Fitting a minibinder to a nonpolar patch with a charged rim

How does a small protein cover a patch of aromatic and aliphatic side chains while also accommodating the charges around it? Nonpolar groups gain from being buried together, but charged groups resist losing their water unless they find a partner. This site on the class B acid phosphatase of Salmonella enterica poses that problem to an 85-residue minibinder. All structures and binding changes here are computed predictions, not measurements.

The target sequence is: MAVGFDIDDTVLFSSPGFWRGKKTYSPDSDDYLKNPAFWEKMNNGWDEFSIPKEVARQLIDMHVRRGDSIYFVTGRSQTKTETVSKTLADNFHIPAANMNPVIFAGGEYESGDFRRRR

The starting binder is: MRVRVRIIPKTPGADPELVKDLFRERGIAIEPSDNEITLEFNSRPDEEDLEIVRDYFQEEIGEETNPGSRRDADGNLFDLEFTPL

Backbone model:
Amino acid sequence: MAVGFDIDDTVLFSSPGFWRGKKTYSPDSDDYLKNPAFWEKMNNGWDEFSIPKEVARQLIDMHVRRGDSIYFVTGRSQTKTETVSKTLADNFHIPAANMNPVIFAGGEYESGDFRRRR
Amino acid sequence: MRVRVRIIPKTPGADPELVKDLFRERGIAIEPSDNEITLEFNSRPDEEDLEIVRDYFQEEIGEETNPGSRRDADGNLFDLEFTPL
């Protein structure tokens, strides 16, 4: 069985990283969401101060115990490298056999259109 | 890795429950006592990471509990003390 989860505001409280990005790159606008430099930071370290949500811990644990394959899908822009997959596996104690790399938004779902995607 | 957050009222009328509600609404609160929240991080955050999280919540507290105040630290009704456990 396969199950998919969104990341931000679904399984991780990641607002501090996005807040840091806004303060660093575009304090008076949302332009940081279109800035590749922000996404490089966000995807490669800034989830170290994200906090797993309690209900997500319980839900993912149930699926892991069933032997389900766990997928994460995000609207974040893709970067050449990412540590988000490792952070999620560690946070939720997902064995390698159940874990899959995060699926980032592709060209048709660019993060610059993040707030318009539905 | 667990981090203790102590909620320190700056005035006698500042109720810690207002701060606890912010953590509850975000689904991250572990509440061992009246003035305390425990946060469970994925890894061991360093001091810089903890200050980012603290500053984020200090701004959120200021906006939620004292609307219209300046965003400097003097506008907050609470201080948060983060201690790795």

The target offers F13, P16, W19, F49 and I51 for packing, with R20, K23, E48 and E54 nearby. The binder meets them with a loop around position 28, its third strand and its second helix. Each step mutates the parent sequence, meaning the best design so far, and is compared with it.

The first step changes L to W at position 39, F to W at position 41 and D to Q at position 49. This binder is predicted to underperform the parent sequence. In the parent, strand residues L39 and F41 lie against target I51, while F41 and helix residue D49 touch target F49. The variant cannot be placed reliably, perhaps because two tryptophans crowd the strand.

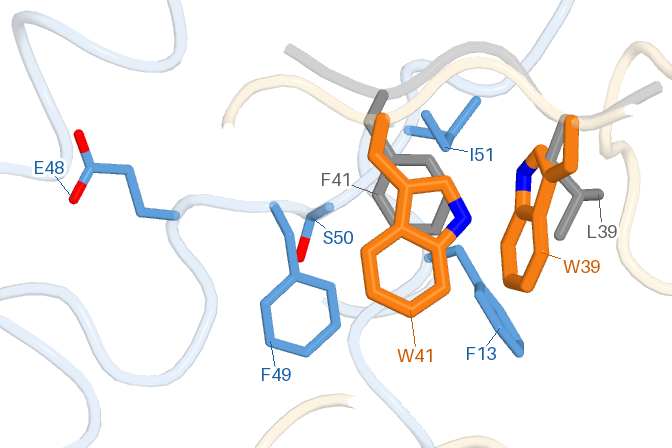
F to W at position 41 and L to W at position 39 near target F49 and I51, with old side chains gray, new ones orange and target residues blue. The close-ups each come from a single predicted structure, whose polar contacts are dashed; the text follows the consensus of the predictions, so the two can differ.

Next come I to A at position 52, Y to E at position 56 and F to I at position 57, all in the second helix. Predicted affinity is lower than the parent's. Together, the original residues cover target F13, S15, P16, W19, R20 and F49. No dependable complex emerges, plausibly because the mutations remove nonpolar surface and put a charge where a ring was.

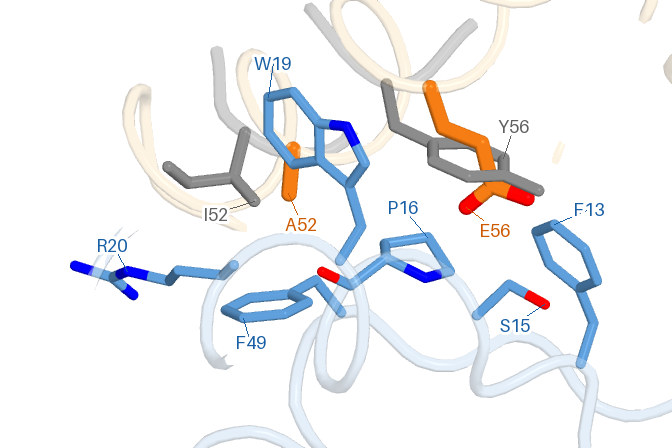
Y to E at position 56 and I to A at position 52, overlaid on the parent's pose beside target F13, P16 and W19.

The third step combines N to E at position 42, V to N at position 53 and E to M at position 59. The modeled complex suggests that binding is about unchanged. Loop residue 42 keeps target N91 but loses T87, and M59 only grazes target W19, to which the glutamate was hydrogen-bonded. Binder N53 meets target P16 and hydrogen-bonds to the backbone of target F49, which may offset those losses.

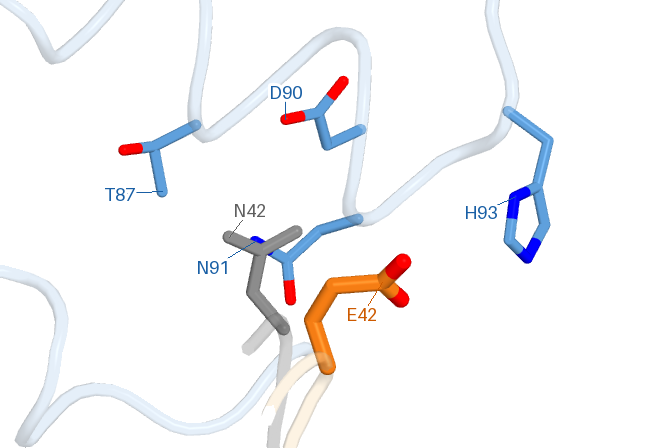
N to E at position 42, with target T87, D90, N91 and H93.

With G to Y at position 27 and V to L at position 53, the binder is expected to bind worse. The parent's loop glycine makes a backbone hydrogen bond with target E54, and its V53 rests on target F49. The new arrangement is uncertain. Glycine permits backbone shapes that tyrosine resists, and leucine needs more room than valine, so either could be responsible.

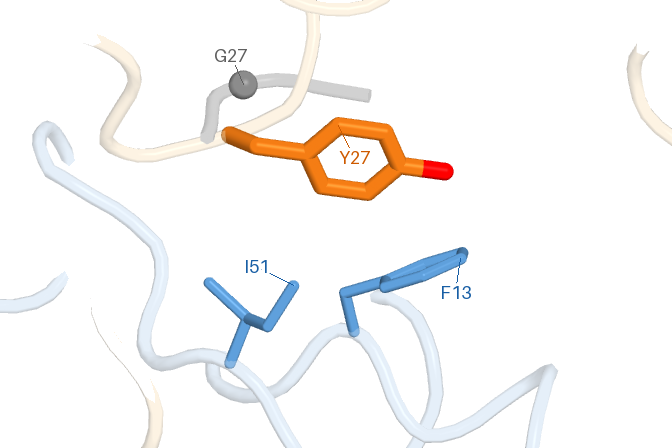
G to Y at position 27, with target F13 and I51.

The binder with F to H at position 41, D to F at position 49 and E to F at position 59 is predicted to roughly match the parent sequence. Its H41 trades packing on target F49 and I51 for hydrogen bonds to the backbone of target E48 and S50. The new phenylalanine at binder position 49 covers that same nonpolar pair, possibly compensating, while F59 stays against target W19.

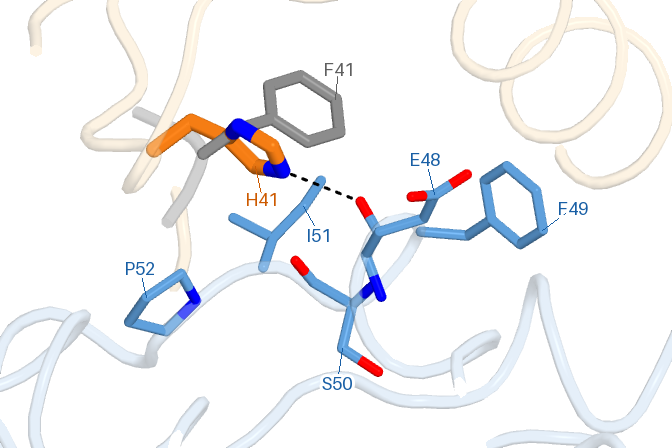
F to H at position 41, with target E48, F49, S50 and I51.

For I to F at position 28 with V to M at position 53, predicted affinity is lower. The parent's I28 nestles against target F13 and I51, and its V53 against target F49. Both mutations replace compact, branched side chains with longer ones. Crowding is a reasonable guess, though there is no trustworthy pose to inspect.

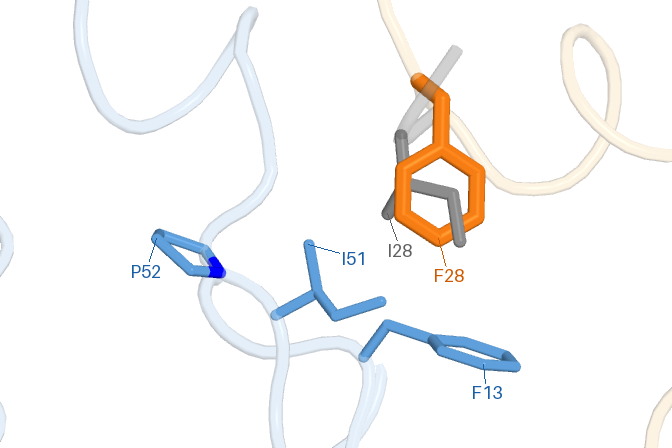
I to F at position 28, with target F13, I51 and P52.

Step seven changes only I to W at position 28, and modeling suggests that it loosens binding greatly. The isoleucine's contacts with target F13 and I51 give way to an uncertain placement. Tryptophan has plenty of nonpolar surface, so the likely trouble is the size and shape of its rigid double ring.

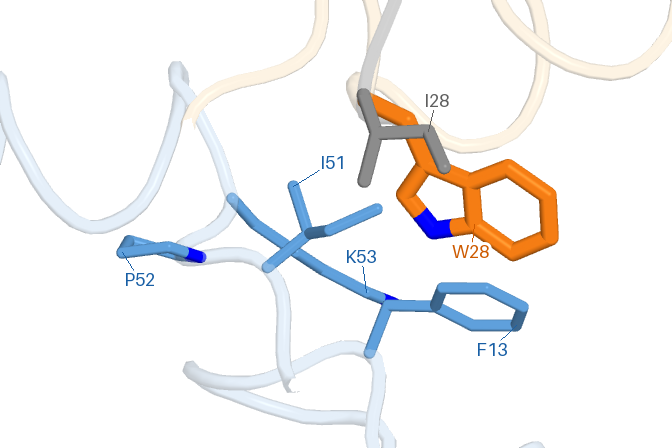
I to W at position 28, with target F13, I51, P52 and K53.

If Y to N at position 56 and E to P at position 59 are made, the binder is expected to bind far worse. The tyrosine spans target F13, S15, P16 and W19, and the glutamate hydrogen-bonds to that same tryptophan. Asparagine cannot cover as much surface, and proline tends to disrupt a helix. Either could explain why no convincing complex forms.

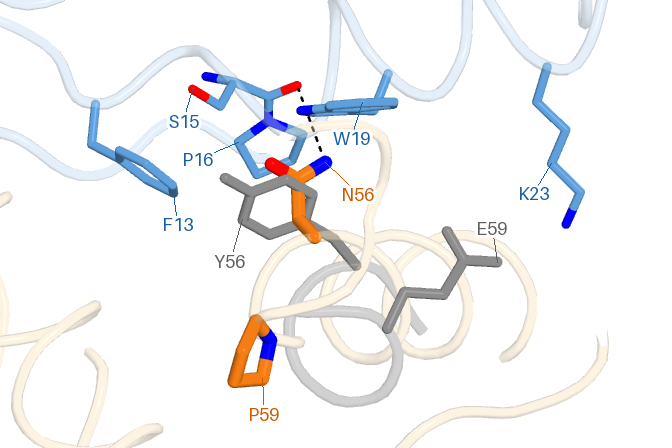
Y to N at position 56 and E to P at position 59, with target F13, P16, W19 and K23.

The binder with A to L at position 29 is predicted to outbind the parent sequence. The loop alanine has no consistent target contact, and leucine only brushes target E54. Elsewhere, binder R26 gains a backbone hydrogen bond to target K53, and binder D49 no longer sits close to the like charge of target E48. The benefit may therefore come from a shift in how the binder sits. This variant becomes the parent.

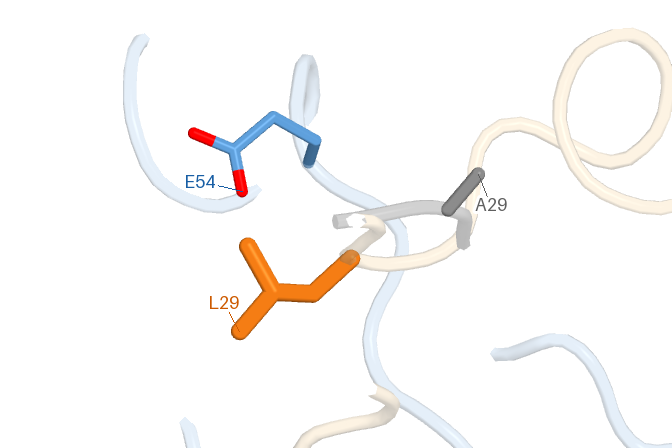
A to L at position 29, beside target E54.

With D to T at position 49, computed affinity is similar to that of the new parent, which is retained. Either side chain at this helix position lies against target F49, so that contact apparently needs no charge. Binder F41 loses touch with target F49, and binder I52 with target W19, at little evident cost.

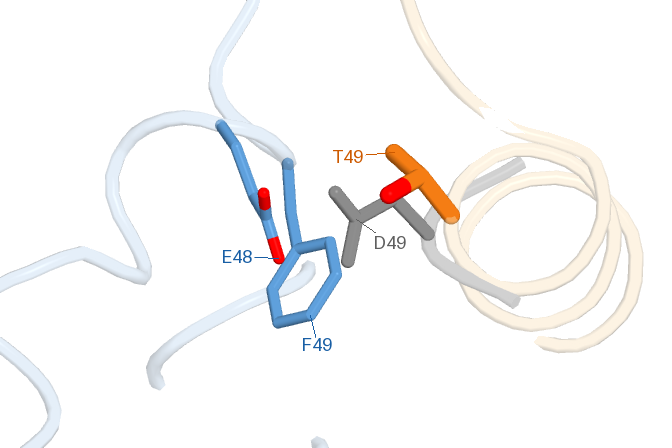
D to T at position 49, with target E48 and F49.

Step eleven tries I to A at position 52 alone. Modeling suggests much looser binding, with no reliable placement. The isoleucine reaches from the second helix to target W19, R20 and F49. Alanine's lone methyl group probably cannot bridge them, leaving a gap in the middle of the interface.

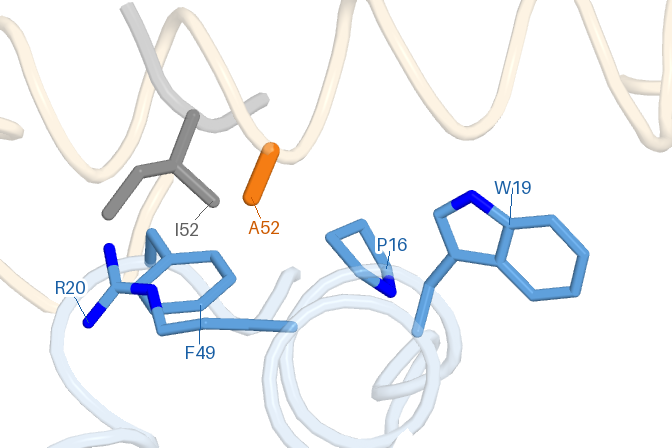
I to A at position 52, with target P16, W19, R20 and F49.

Given P to D at position 45 and E to H at position 59, the binder is expected to bind worse. Loop position 45 loses its faint contact with target E48, and H59 stays against target W19 without the glutamate's hydrogen bond. Binder D49 also comes near target E48 again. The missing bond and the renewed repulsion could both contribute.

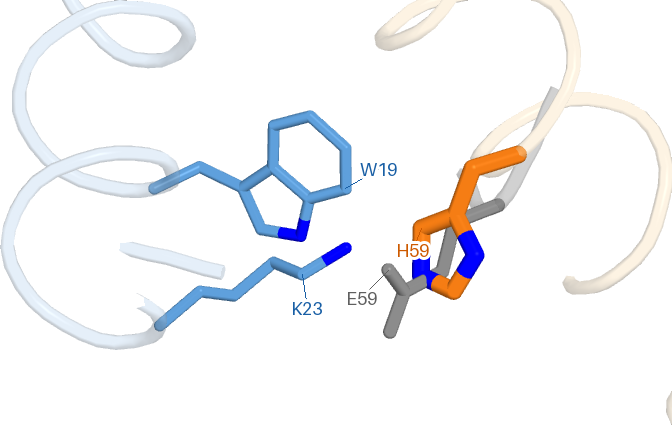
E to H at position 59, with target W19 and K23.

The binder with I to F at position 28 alone is predicted to underperform the parent sequence by a wide margin. The ring still touches target F13 and I51, but binder G27 loses its backbone bond to target E54, and the helix loses some packing on target F49 and W19. New contacts elsewhere, including a salt bridge to target R20, do not rescue it. The ring seems to fit only by shifting the binder.

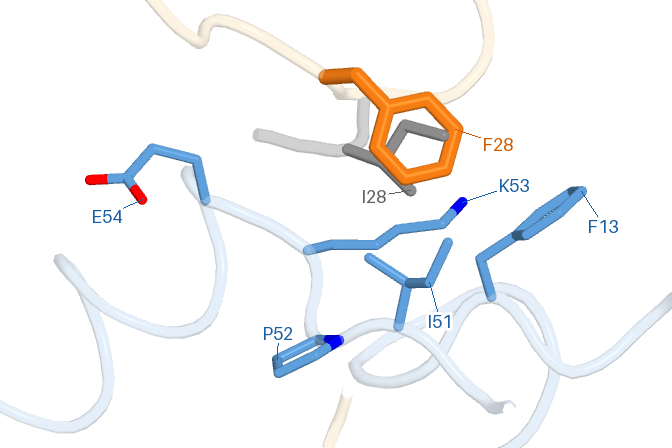
I to F at position 28, with target F13, I51 and E54.

For V to T at position 53, predicted affinity is lower. In the current parent, this helix valine sits against target P16 and F49, whereas threonine hardly reaches either. The two side chains have nearly the same shape, but threonine swaps a methyl for a hydroxyl. It probably gives up nonpolar contact without earning the hydrogen bond that asparagine made here.

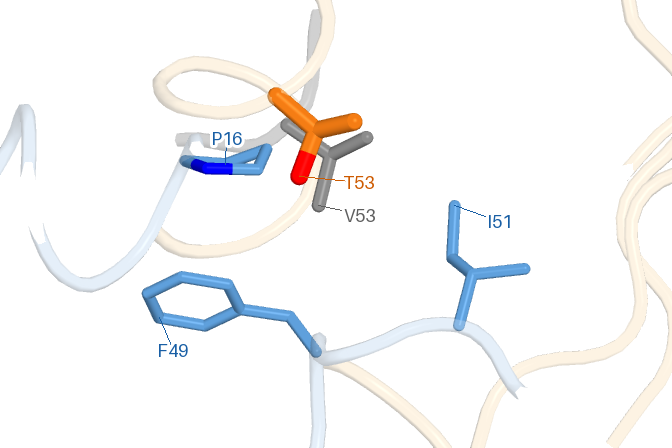
V to T at position 53, with target P16, F49 and I51.

Step fifteen changes F to Y at position 41, and the modeled complex suggests that binding loosens. Both rings reach from the third strand to target F49 and I51, so the contacts do not explain the result. One possibility is that the added hydroxyl is costly to remove from water.

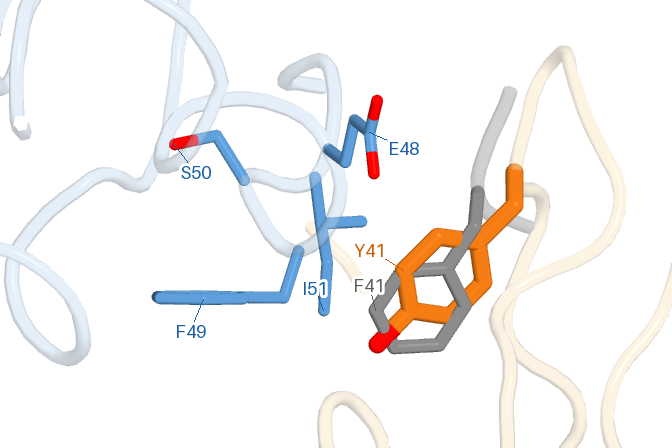
F to Y at position 41, with target E48, F49, S50 and I51.

If I to T at position 52 and E to P at position 63 are made, the binder is expected to bind better. Its T52 lies against target P16, W19 and R20 and hydrogen-bonds to the arginine, a mix that suits the boundary between nonpolar and charged surface. The salt bridge to target R20 passes from binder E48 to binder D49. Loop position 63 has no lasting target contact before or after, although proline could help by stiffening the loop. Both mutations are carried forward.

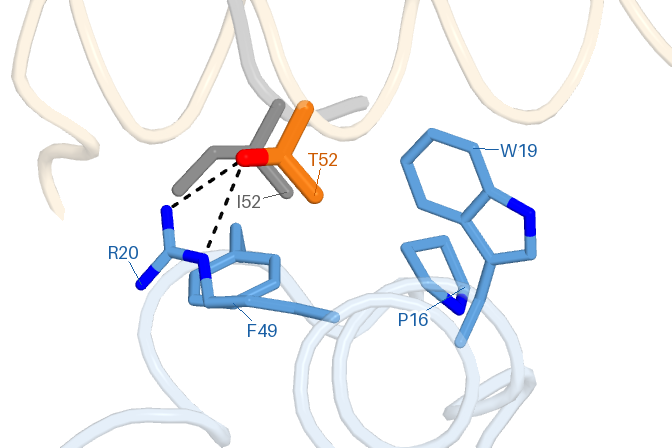
I to T at position 52, with target P16, W19, R20 and F49.

The binder with P to S at position 32, N to Q at position 42 and D to S at position 46 is predicted to outbind that new parent. Positions 32, in the second strand, and 46, in a loop, make no regular target contact in either form. At 42, asparagine touches target N91, while the longer glutamine also reaches D90. The added reach may help, but its effect is not isolated. All three mutations join the parent sequence.

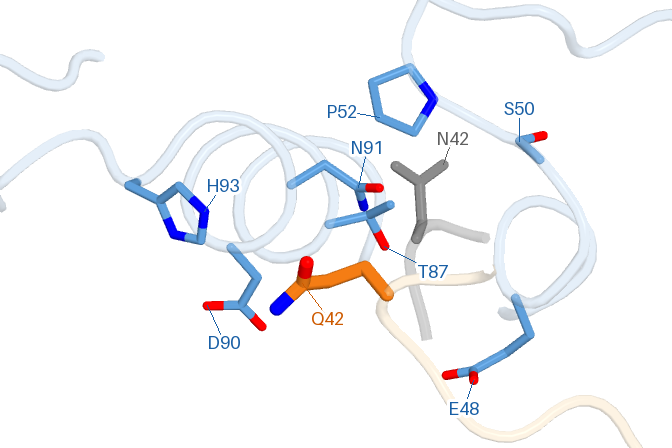
N to Q at position 42, with target T87, D90, N91 and H93.

For I to W at position 28, S to W at position 43 and R to N at position 44, predicted affinity is far lower, and the pose is unresolved. The parent's S43 hydrogen-bonds to both the backbone and side chain of target E48, which its R44 only skims. Losing the serine may hurt, but tryptophan at 28, where isoleucine meets target F13 and I51, was already very damaging alone.

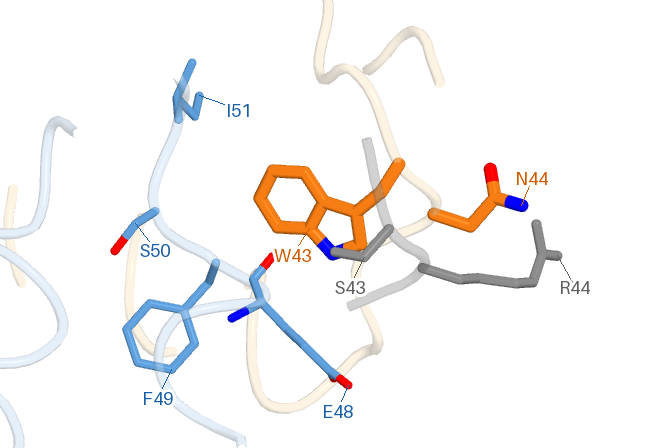
S to W at position 43 and R to N at position 44, with target E48, F49 and S50.

Step nineteen pairs G to K at position 27 with T to S at position 52. The modeled complex suggests much looser binding. Binder K27 keeps the backbone bond to target E54 but lies against target K53, another positive residue. Binder S52 keeps the hydrogen bond to target R20 but loses target W19 and F49, both of which threonine touches in this parent. The missing methyl is a plausible cause, though the lysine may share the blame.

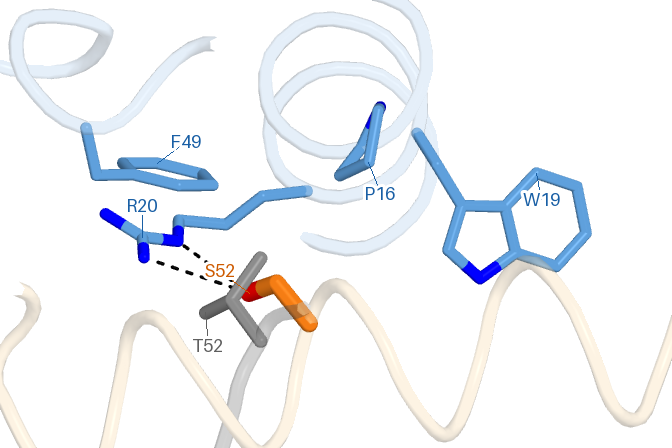
T to S at position 52, with target P16, W19, R20 and F49.

The best design overall comes from step seventeen and is predicted to bind far better than the start, with a confidently modeled interface. It carries A to L at position 29, P to S at 32, N to Q at 42, D to S at 46, I to T at 52 and E to P at 63.

Its sequence is: MRVRVRIIPKTPGADPELVKDLFRERGILIESSDNEITLEFQSRPSEEDLETVRDYFQEEIGPETNPGSRRDADGNLFDLEFTPL

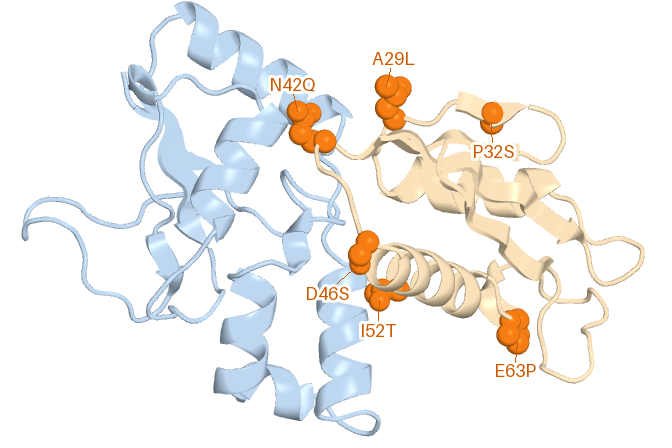
The whole final complex, with the target pale blue, the binder pale orange and side chains that differ from the start shown as orange spheres.

Against this target, the predictions favor nonpolar side chains of closely matched size. On the binder, that means isoleucine at 28 against target F13 and I51, phenylalanine at 41 against target F49 and I51, and valine at 53 against target P16 and F49. Position 52 does best with a branched side chain that reaches target W19 and F49, and threonine adds a hydrogen bond to target R20. The binder's aromatic Y56 and F57 complete the cover over target F13, though neither was changed alone.

Around that core, the favored design supplies polar partners: backbone hydrogen bonds from binder R26 and G27 to target K53 and E54, Q42 beside target D90 and N91, S43 bonded to target E48, and acids at 49 and 59 paired with target R20 and K23. Leucine at 29 helps despite hardly meeting the target. The predictions argue against large rings at 28, alanine at 52, tyrosine at 41 and threonine at 53. Where polar replacements at 41, 52 or 53 are tolerated, they come with a hydrogen bond to the target and with the nearby nonpolar surface still covered.